# Mutating a minibinder against a DUF1993 domain-containing protein

Target, a DUF1993 domain-containing protein: MVEASVDVFVPYLGNLSALLDKAAAFAGDRQIDPASLLQARLAPDMFNLIRQVCEANRHAAIACALLAGRTPPVVAESDTDIAGLKARIAATIDVVQSMPREVIEASGDREVVFTFRSGATRAFHGRSMLLTFSLPQFFFHVTTAYDILRHAGVPLAKPDYLRLPR

Starting binder: GELDIPKDDYDYMELKDFMKKLLKKLKKKGASEKKIRKVLKKPILKYLRELFKGQGLEKEIQKAADKLLDKFMKKAKKEGIFSN

Backbone model:
Amino acid sequence: MVEASVDVFVPYLGNLSALLDKAAAFAGDRQIDPASLLQARLAPDMFNLIRQVCEANRHAAIACALLAGRTPPVVAESDTDIAGLKARIAATIDVVQSMPREVIEASGDREVVFTFRSGATRAFHGRSMLLTFSLPQFFFHVTTAYDILRHAGVPLAKPDYLRLPR
Amino acid sequence: GELDIPKDDYDYMELKDFMKKLLKKLKKKGASEKKIRKVLKKPILKYLRELFKGQGLEKEIQKAADKLLDKFMKKAKKEGIFSN
């Protein structure tokens, strides 16, 4: 379970932080206000870049907390700049890495309960939540963040998204 | 100001599905429209407060919750959910 959760979330959160570094460099090179990148979205009904990054962090943190038998963290969604988003990613990595790995490893068949923002709940088993919900949600938001930046002209390619640690 | 609600997001779809299930349950028990609106507003407020947590937007949240509730009830009436 750890190999499919913590060991996936952490390097891809690192990759997400590196995408934001390239966004900042691009904005500086083009004399563009970084706020224009942060407010960009692929469609009117989709989250902007700030919220895409926050949603990726949220799903990683909730998944690992639930697999660890912990209460998911509650974090304000108030970031306004690239430095703030990078700090959020670093904090999420720390939270995810603080979870007891032995409990996560044993969580595959344990019942876990996901709570939506509405307060409604859905029961899963740890493995089914991770594979059918948490990872798909995480990668949707990381990919959408990549695509917002790529569409805006930031010089990104697939290796920036999919940088394998080894 | 108007709140930026991502209508393509999974949590927004889940809110609507949850409200539909709750509406069906309340109608089966014979609840009045006034009671239905009171009960359905609670999950809308919780959703919006979680989505905009820490931004000090309670007035905007209340206004958006009433707007979402009105749209939901209007669509439910148009689709005949109240005809049973």

Nothing here is measured in a lab: the structures are predicted, and each outcome is judged by a computed score.

## Step 1: Y10→A, E14→Y, Y47→N

Problem: What does redistributing aromatic rings on the binder's helices do?

Solution: The variant is a much poorer predicted binder than the start, which remains the running best. A10 loses Y10's packing against target F116 and F133, and although Y14 reaches both, it apparently cannot compensate. N47 gives up packing and a backbone hydrogen bond with target R117.

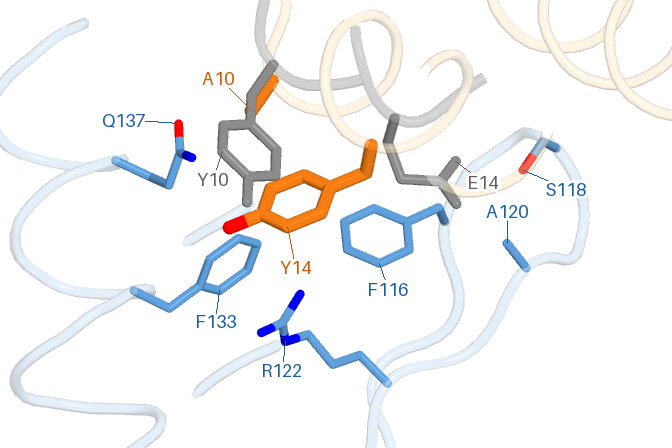
E14→Y and Y10→A near target F116, R122 and F133, with old side chains gray, new ones orange and target residues blue. Each close-up shows one of several predicted models, with close polar atoms joined by dashes; the description keeps to bonds found in a majority of the models.

## Step 2: E14→F, Q55→R

Problem: How do a ring in helix 1 and a positive loop residue fare?

Solution: By the score, the pair is far inferior. F14 trades a hydrogen bond to target S118 for contact with A120. R55 still bonds to target E77's backbone but lies near target R51, which may repel it.

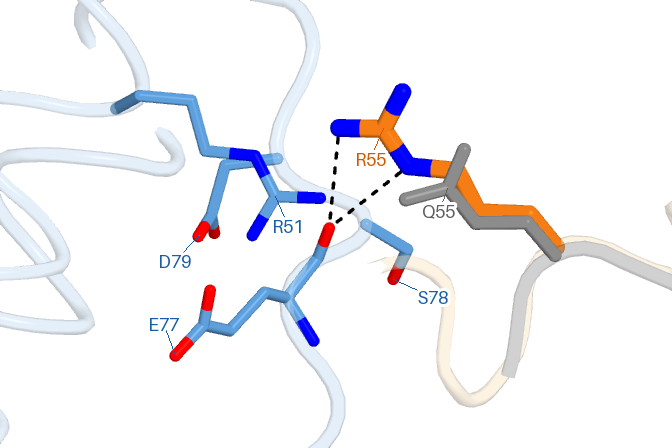
Q55→R near target R51, E77 and S78.

## Step 3: P6→I, F18→L, Y47→W

Problem: What follows from hydrophobic swaps in the opening loop and helices 1 and 2?

Solution: A much poorer predicted binder results. I6 touches more of the target and L18 keeps target A120, but W47 loses the backbone bond to target R117. Binder D4's salt bridge with target R41 also disappears.

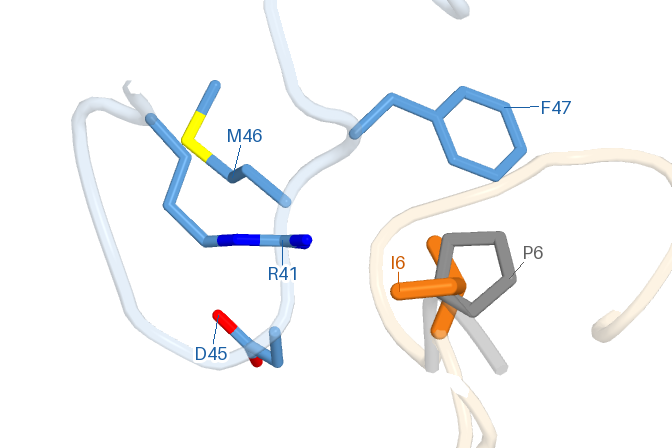
P6→I beside target D45, M46 and F47.

## Step 4: Y10→E, Y47→F, L51→I

Problem: How does an acid in helix 1 combine with conservative changes in helix 2?

Solution: The combination is far inferior by the score. E10 retains target F116 and F133 and bonds to Q137, though a charge probably suits those rings poorly. Binder F47 lets go of target R117, and I51 stops packing against target R51.

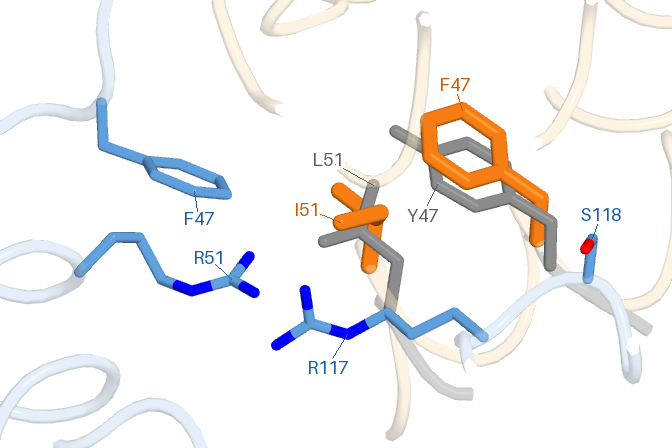
L51→I and Y47→F with target F47, R51 and R117.

## Step 5: K7→H, Y10→T, G54→Q

Problem: What happens with a smaller helix 1 residue and two loop changes?

Solution: This is a poorer predicted binder. H7 preserves the backbone bond to target D45, and Q54 only grazes the target. T10 bonds to target Q137 but leaves F116 and F133, plausibly a bad trade.

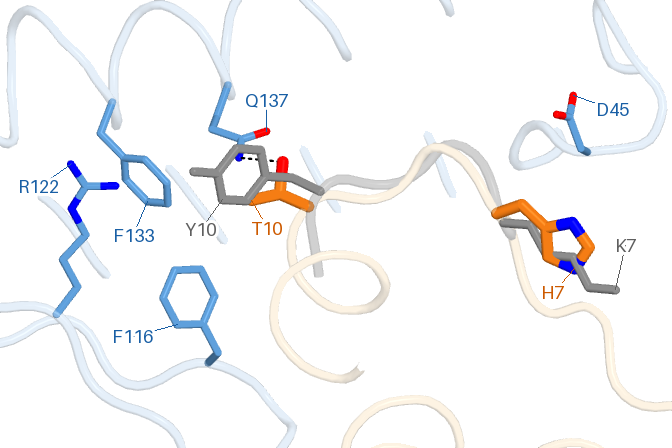
Y10→T and K7→H with target D45, F116, F133 and Q137.

## Step 6: P6→F, D11→F, Q55→N

Problem: What do two rings near the binder's N-terminus and a shorter loop amide do?

Solution: The design is far inferior by the score, and it cannot be placed reliably on the target. Removing D11's charge, which pairs with target R58 and R117, is one possible cause.

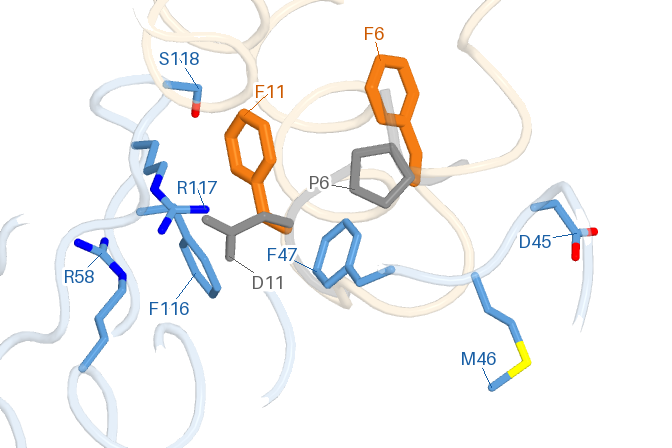
D11→F and P6→F with target F47, R58 and R117.

## Step 7: E50→K, L51→R, F52→E

Problem: How does rearranging charge at the end of helix 2 turn out?

Solution: It yields a poorer predicted binder. E52 gains a salt bridge to target R51, but the binder's new R51 brings positive charge near that same residue and loses leucine's packing against it. K50 still touches target R117.

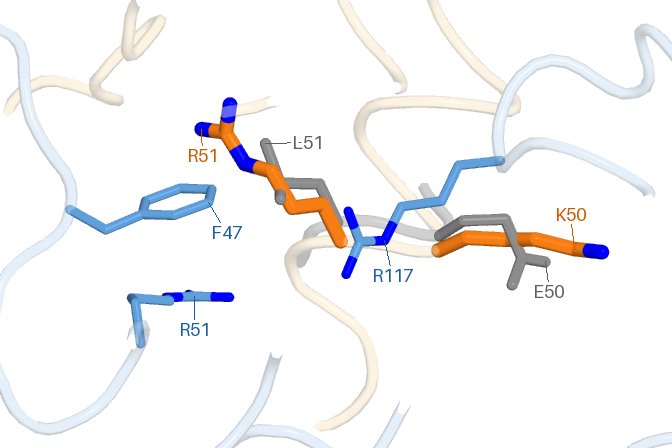
L51→R and E50→K near target F47, R51 and R117.

## Step 8: P6→M, D11→Q, E50→W

Problem: What if two helical acids become neutral and the loop proline becomes methionine?

Solution: The result is a much poorer predicted binder, with no dependable docking position. Glutamine can hydrogen-bond but cannot replace D11's salt bridges. This echoes step 6, though neither step isolates D11.

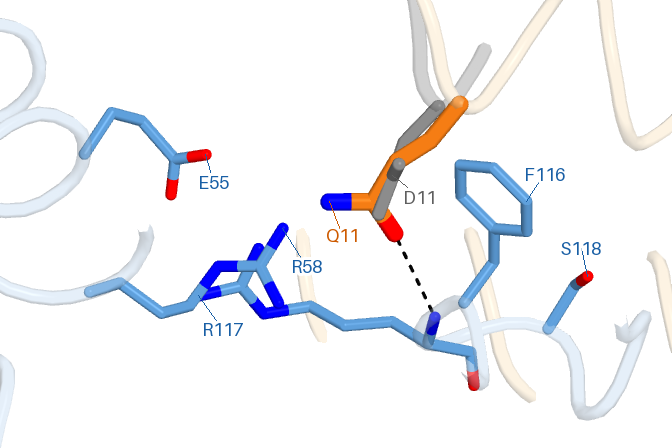
D11→Q near target E55, R58 and R117.

## Step 9: P6→Y, D9→F, K53→V

Problem: How do more hydrophobic binder loops perform?

Solution: They are far inferior by the score. In the running best, P6 and D9 rest against target F47, and K53 against target V74. The variant's placement is too uncertain to show which change matters.

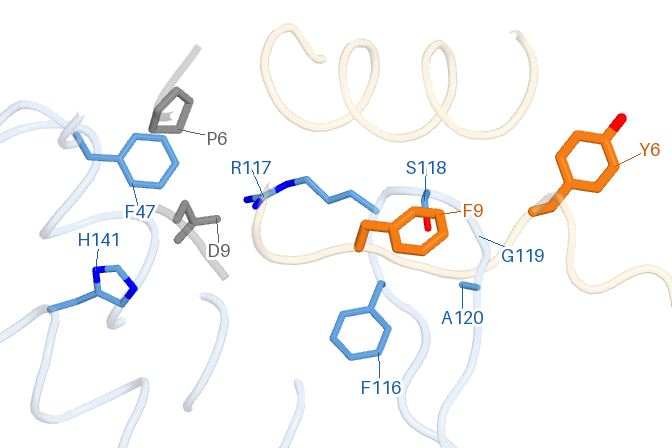
P6→Y and D9→F overlaid on the earlier design's pose, with target F47, F116 and R117.

## Step 10: Y10→F, E14→R, Y47→H

Problem: What comes of exchanging two helical rings and reversing a charge?

Solution: The variant is inferior by the score. F10 keeps the aromatic packing, but R14 loses the bond to target S118 and approaches positively charged R122. H47 lacks the backbone bond to target R117.

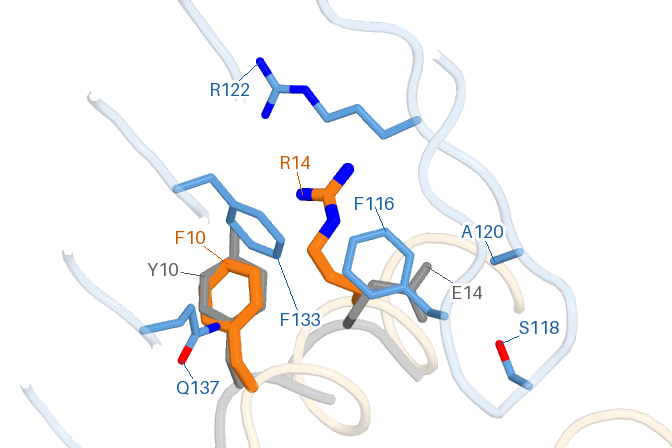
Y10→F and E14→R near target F116, S118, R122 and F133.

## Step 11: K7→D, L51→M, Q62→E

Problem: How do acids in the opening loop and helix 3 fare alongside a helix 2 methionine?

Solution: Together they make a poorer predicted binder. D7 and M51 keep their predecessors' contacts and E62 has no lasting one, so the contacts offer no clear explanation.

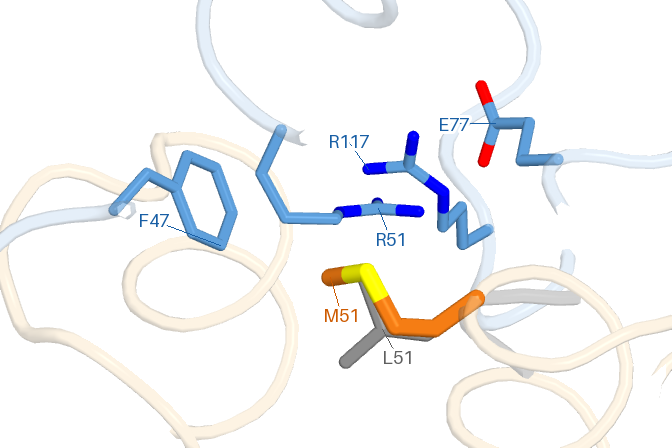
L51→M among target F47, R51 and R117.

## Step 12: D9→V, L51→D, K53→N

Problem: What happens when an acid moves from the opening loop to helix 2 and a lysine becomes neutral?

Solution: By the score, the design is far inferior, and its position on the target is unresolved. D51 puts a short, charged group where leucine packs against target F47, R51 and R117, which may contribute.

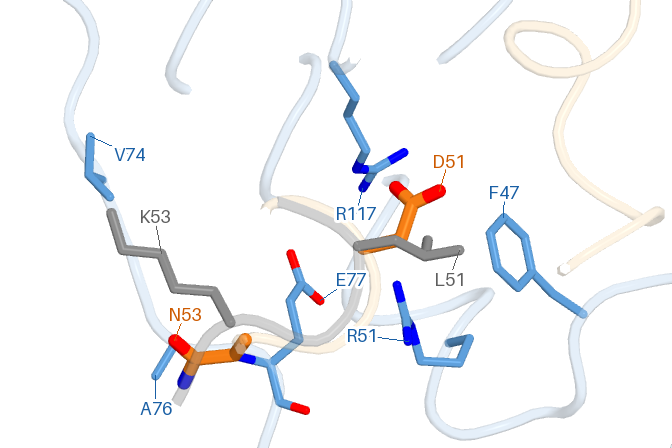
L51→D and K53→N overlaid on the earlier design's pose, with target F47, R51, V74 and E77.

## Step 13: E50→S, K53→I

Problem: What do a small hydroxyl in helix 2 and a branched loop residue do?

Solution: They give a better predicted binder, which becomes the running best. S50 adds side-chain and backbone hydrogen bonds to target R117, perhaps outweighing binder D11's lost salt bridge to it. I53 packs against target A76, leaving V74 and E77. Neither mutation is tested alone.

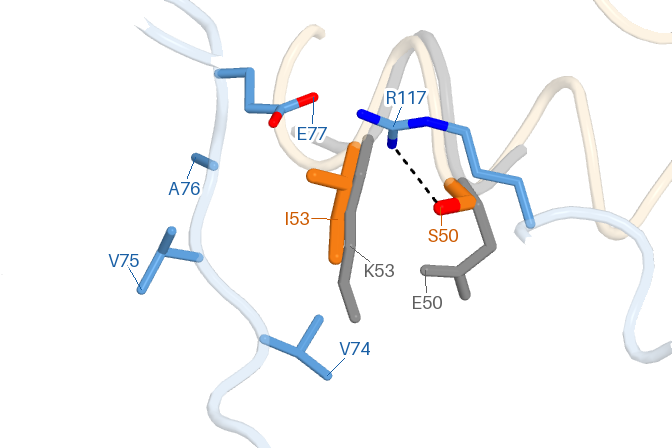
K53→I and E50→S near target V74, A76 and R117.

## Step 14: E14→V, S50→W

Problem: How do hydrophobic replacements for two polar helix residues compare?

Solution: The pair is far inferior by the score. V14 still touches target F116. W50 spreads over target V74, F116 and R117 but forfeits serine's hydrogen bonds, suggesting that extra bulk is no substitute for them.

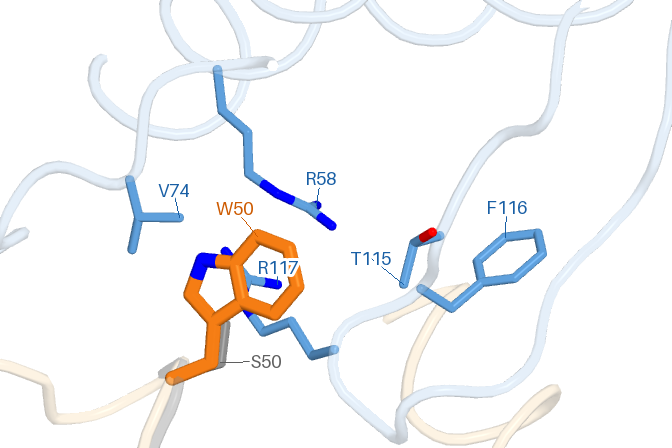
S50→W near target V74, F116 and R117.

## Step 15: F18→Y, K46→A, I53→R

Problem: What follows from adding a helix 1 hydroxyl, trimming a helix 2 lysine and lengthening a loop side chain?

Solution: The design is superior by the score, and all three mutations join the running best. Y18 and A46 keep their contacts with target A120 and S118, respectively. R53 spans both target V74 and A76, a possible source of the gain.

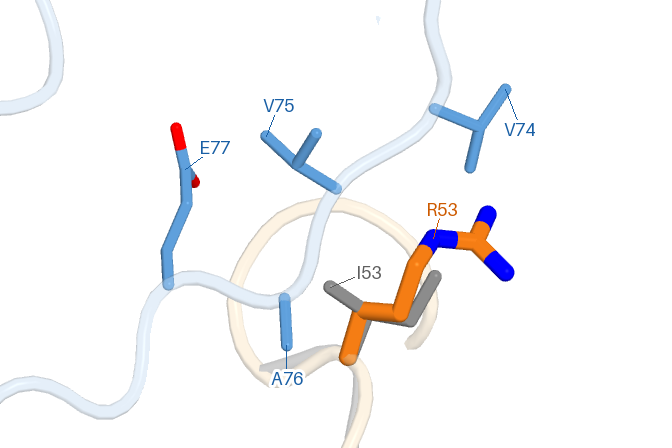
I53→R beside target V74, A76 and E77.

## Step 16: P6→R, P43→Y, A46→Y

Problem: How do a loop arginine and two helix 2 tyrosines fare?

Solution: This variant is a poorer predicted binder. R6 bonds to target P44's backbone but sits near target R41, whose salt bridge with binder D4 is lost. The tyrosines find no new partners.

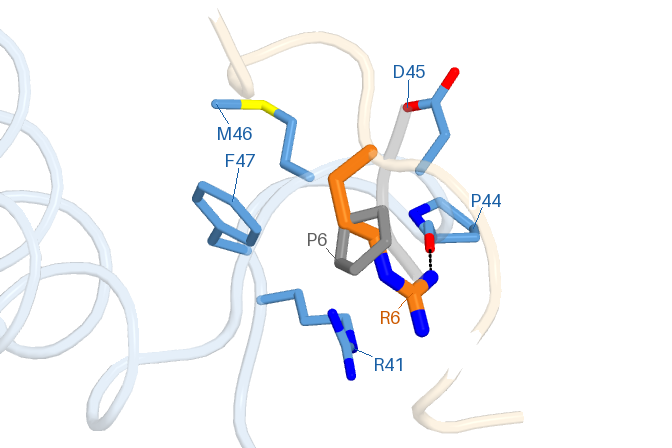
P6→R near target R41, P44 and F47.

## Step 17: Y10→A, F52→I, Q55→M

Problem: What if two helical rings and a loop amide become aliphatic?

Solution: A much poorer predicted binder emerges. As in step 1, A10 loses the packing against target F116 and F133. I52 makes no lasting target contact, and M55 cannot keep the hydrogen bond to target E77's backbone.

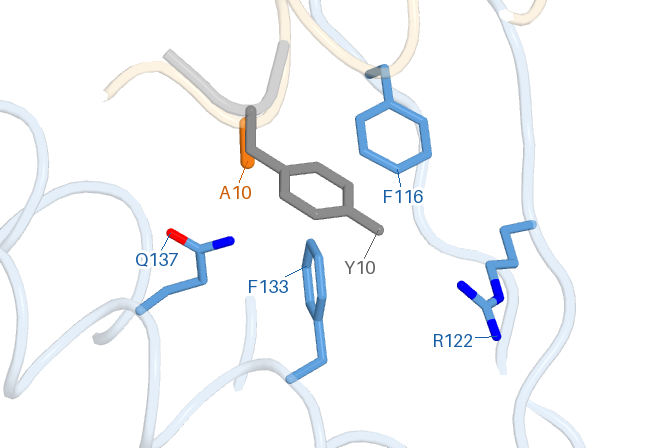
Y10→A near target F116, F133 and Q137.

## Step 18: M13→Y, L22→I, F82→I

Problem: What do changes in helix 1 and the binder's tail do?

Solution: The variant is superior by the score and becomes the running best. None of these positions steadily touches the target before or after, so their contacts do not explain it. An effect on the binder's own fold is possible.

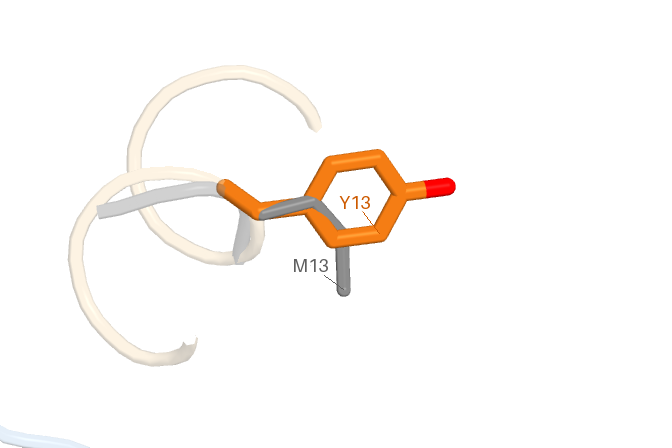
M13→Y, with no target residue close enough to draw.

## The overall best

The best design carries M13→Y, F18→Y, L22→I, K46→A, E50→S, K53→R and F82→I, and is a far better predicted binder than the start.

Its sequence: GELDIPKDDYDYYELKDYMKKILKKLKKKGASEKKIRKVLKKPILAYLRSLFRGQGLEKEIQKAADKLLDKFMKKAKKEGIISN

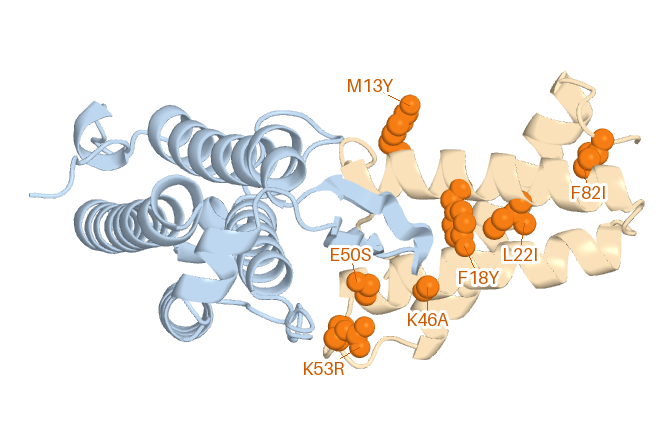
The whole complex, with the target pale blue, the binder pale orange and side chains that differ from the start as orange spheres.

## What this target wants

Because the mutations come in groups, these preferences are inferences. On binder helix 1, the predictions favor an aromatic Y10 against target F116 and F133, and an acidic D11 paired with target R58. On helix 2, they favor Y47 and a small, hydrogen-bonding S50 at target R117, with hydrophobic L51 against target F47 and R51.

In the binder's loops, they favor acidic D4 at target R41, compact P6 at target M46 and F47, and backbone bonds from K7 and D8 to target D45. A long R53 suits target V74 and A76, while Q55's amide suits target E77's backbone.

The predictions argue against shrinking or charging binder Y10, neutralizing D11, replacing Y47 or L51, putting bulk at position 50, and placing positive charge beside target R41, R51 or R122.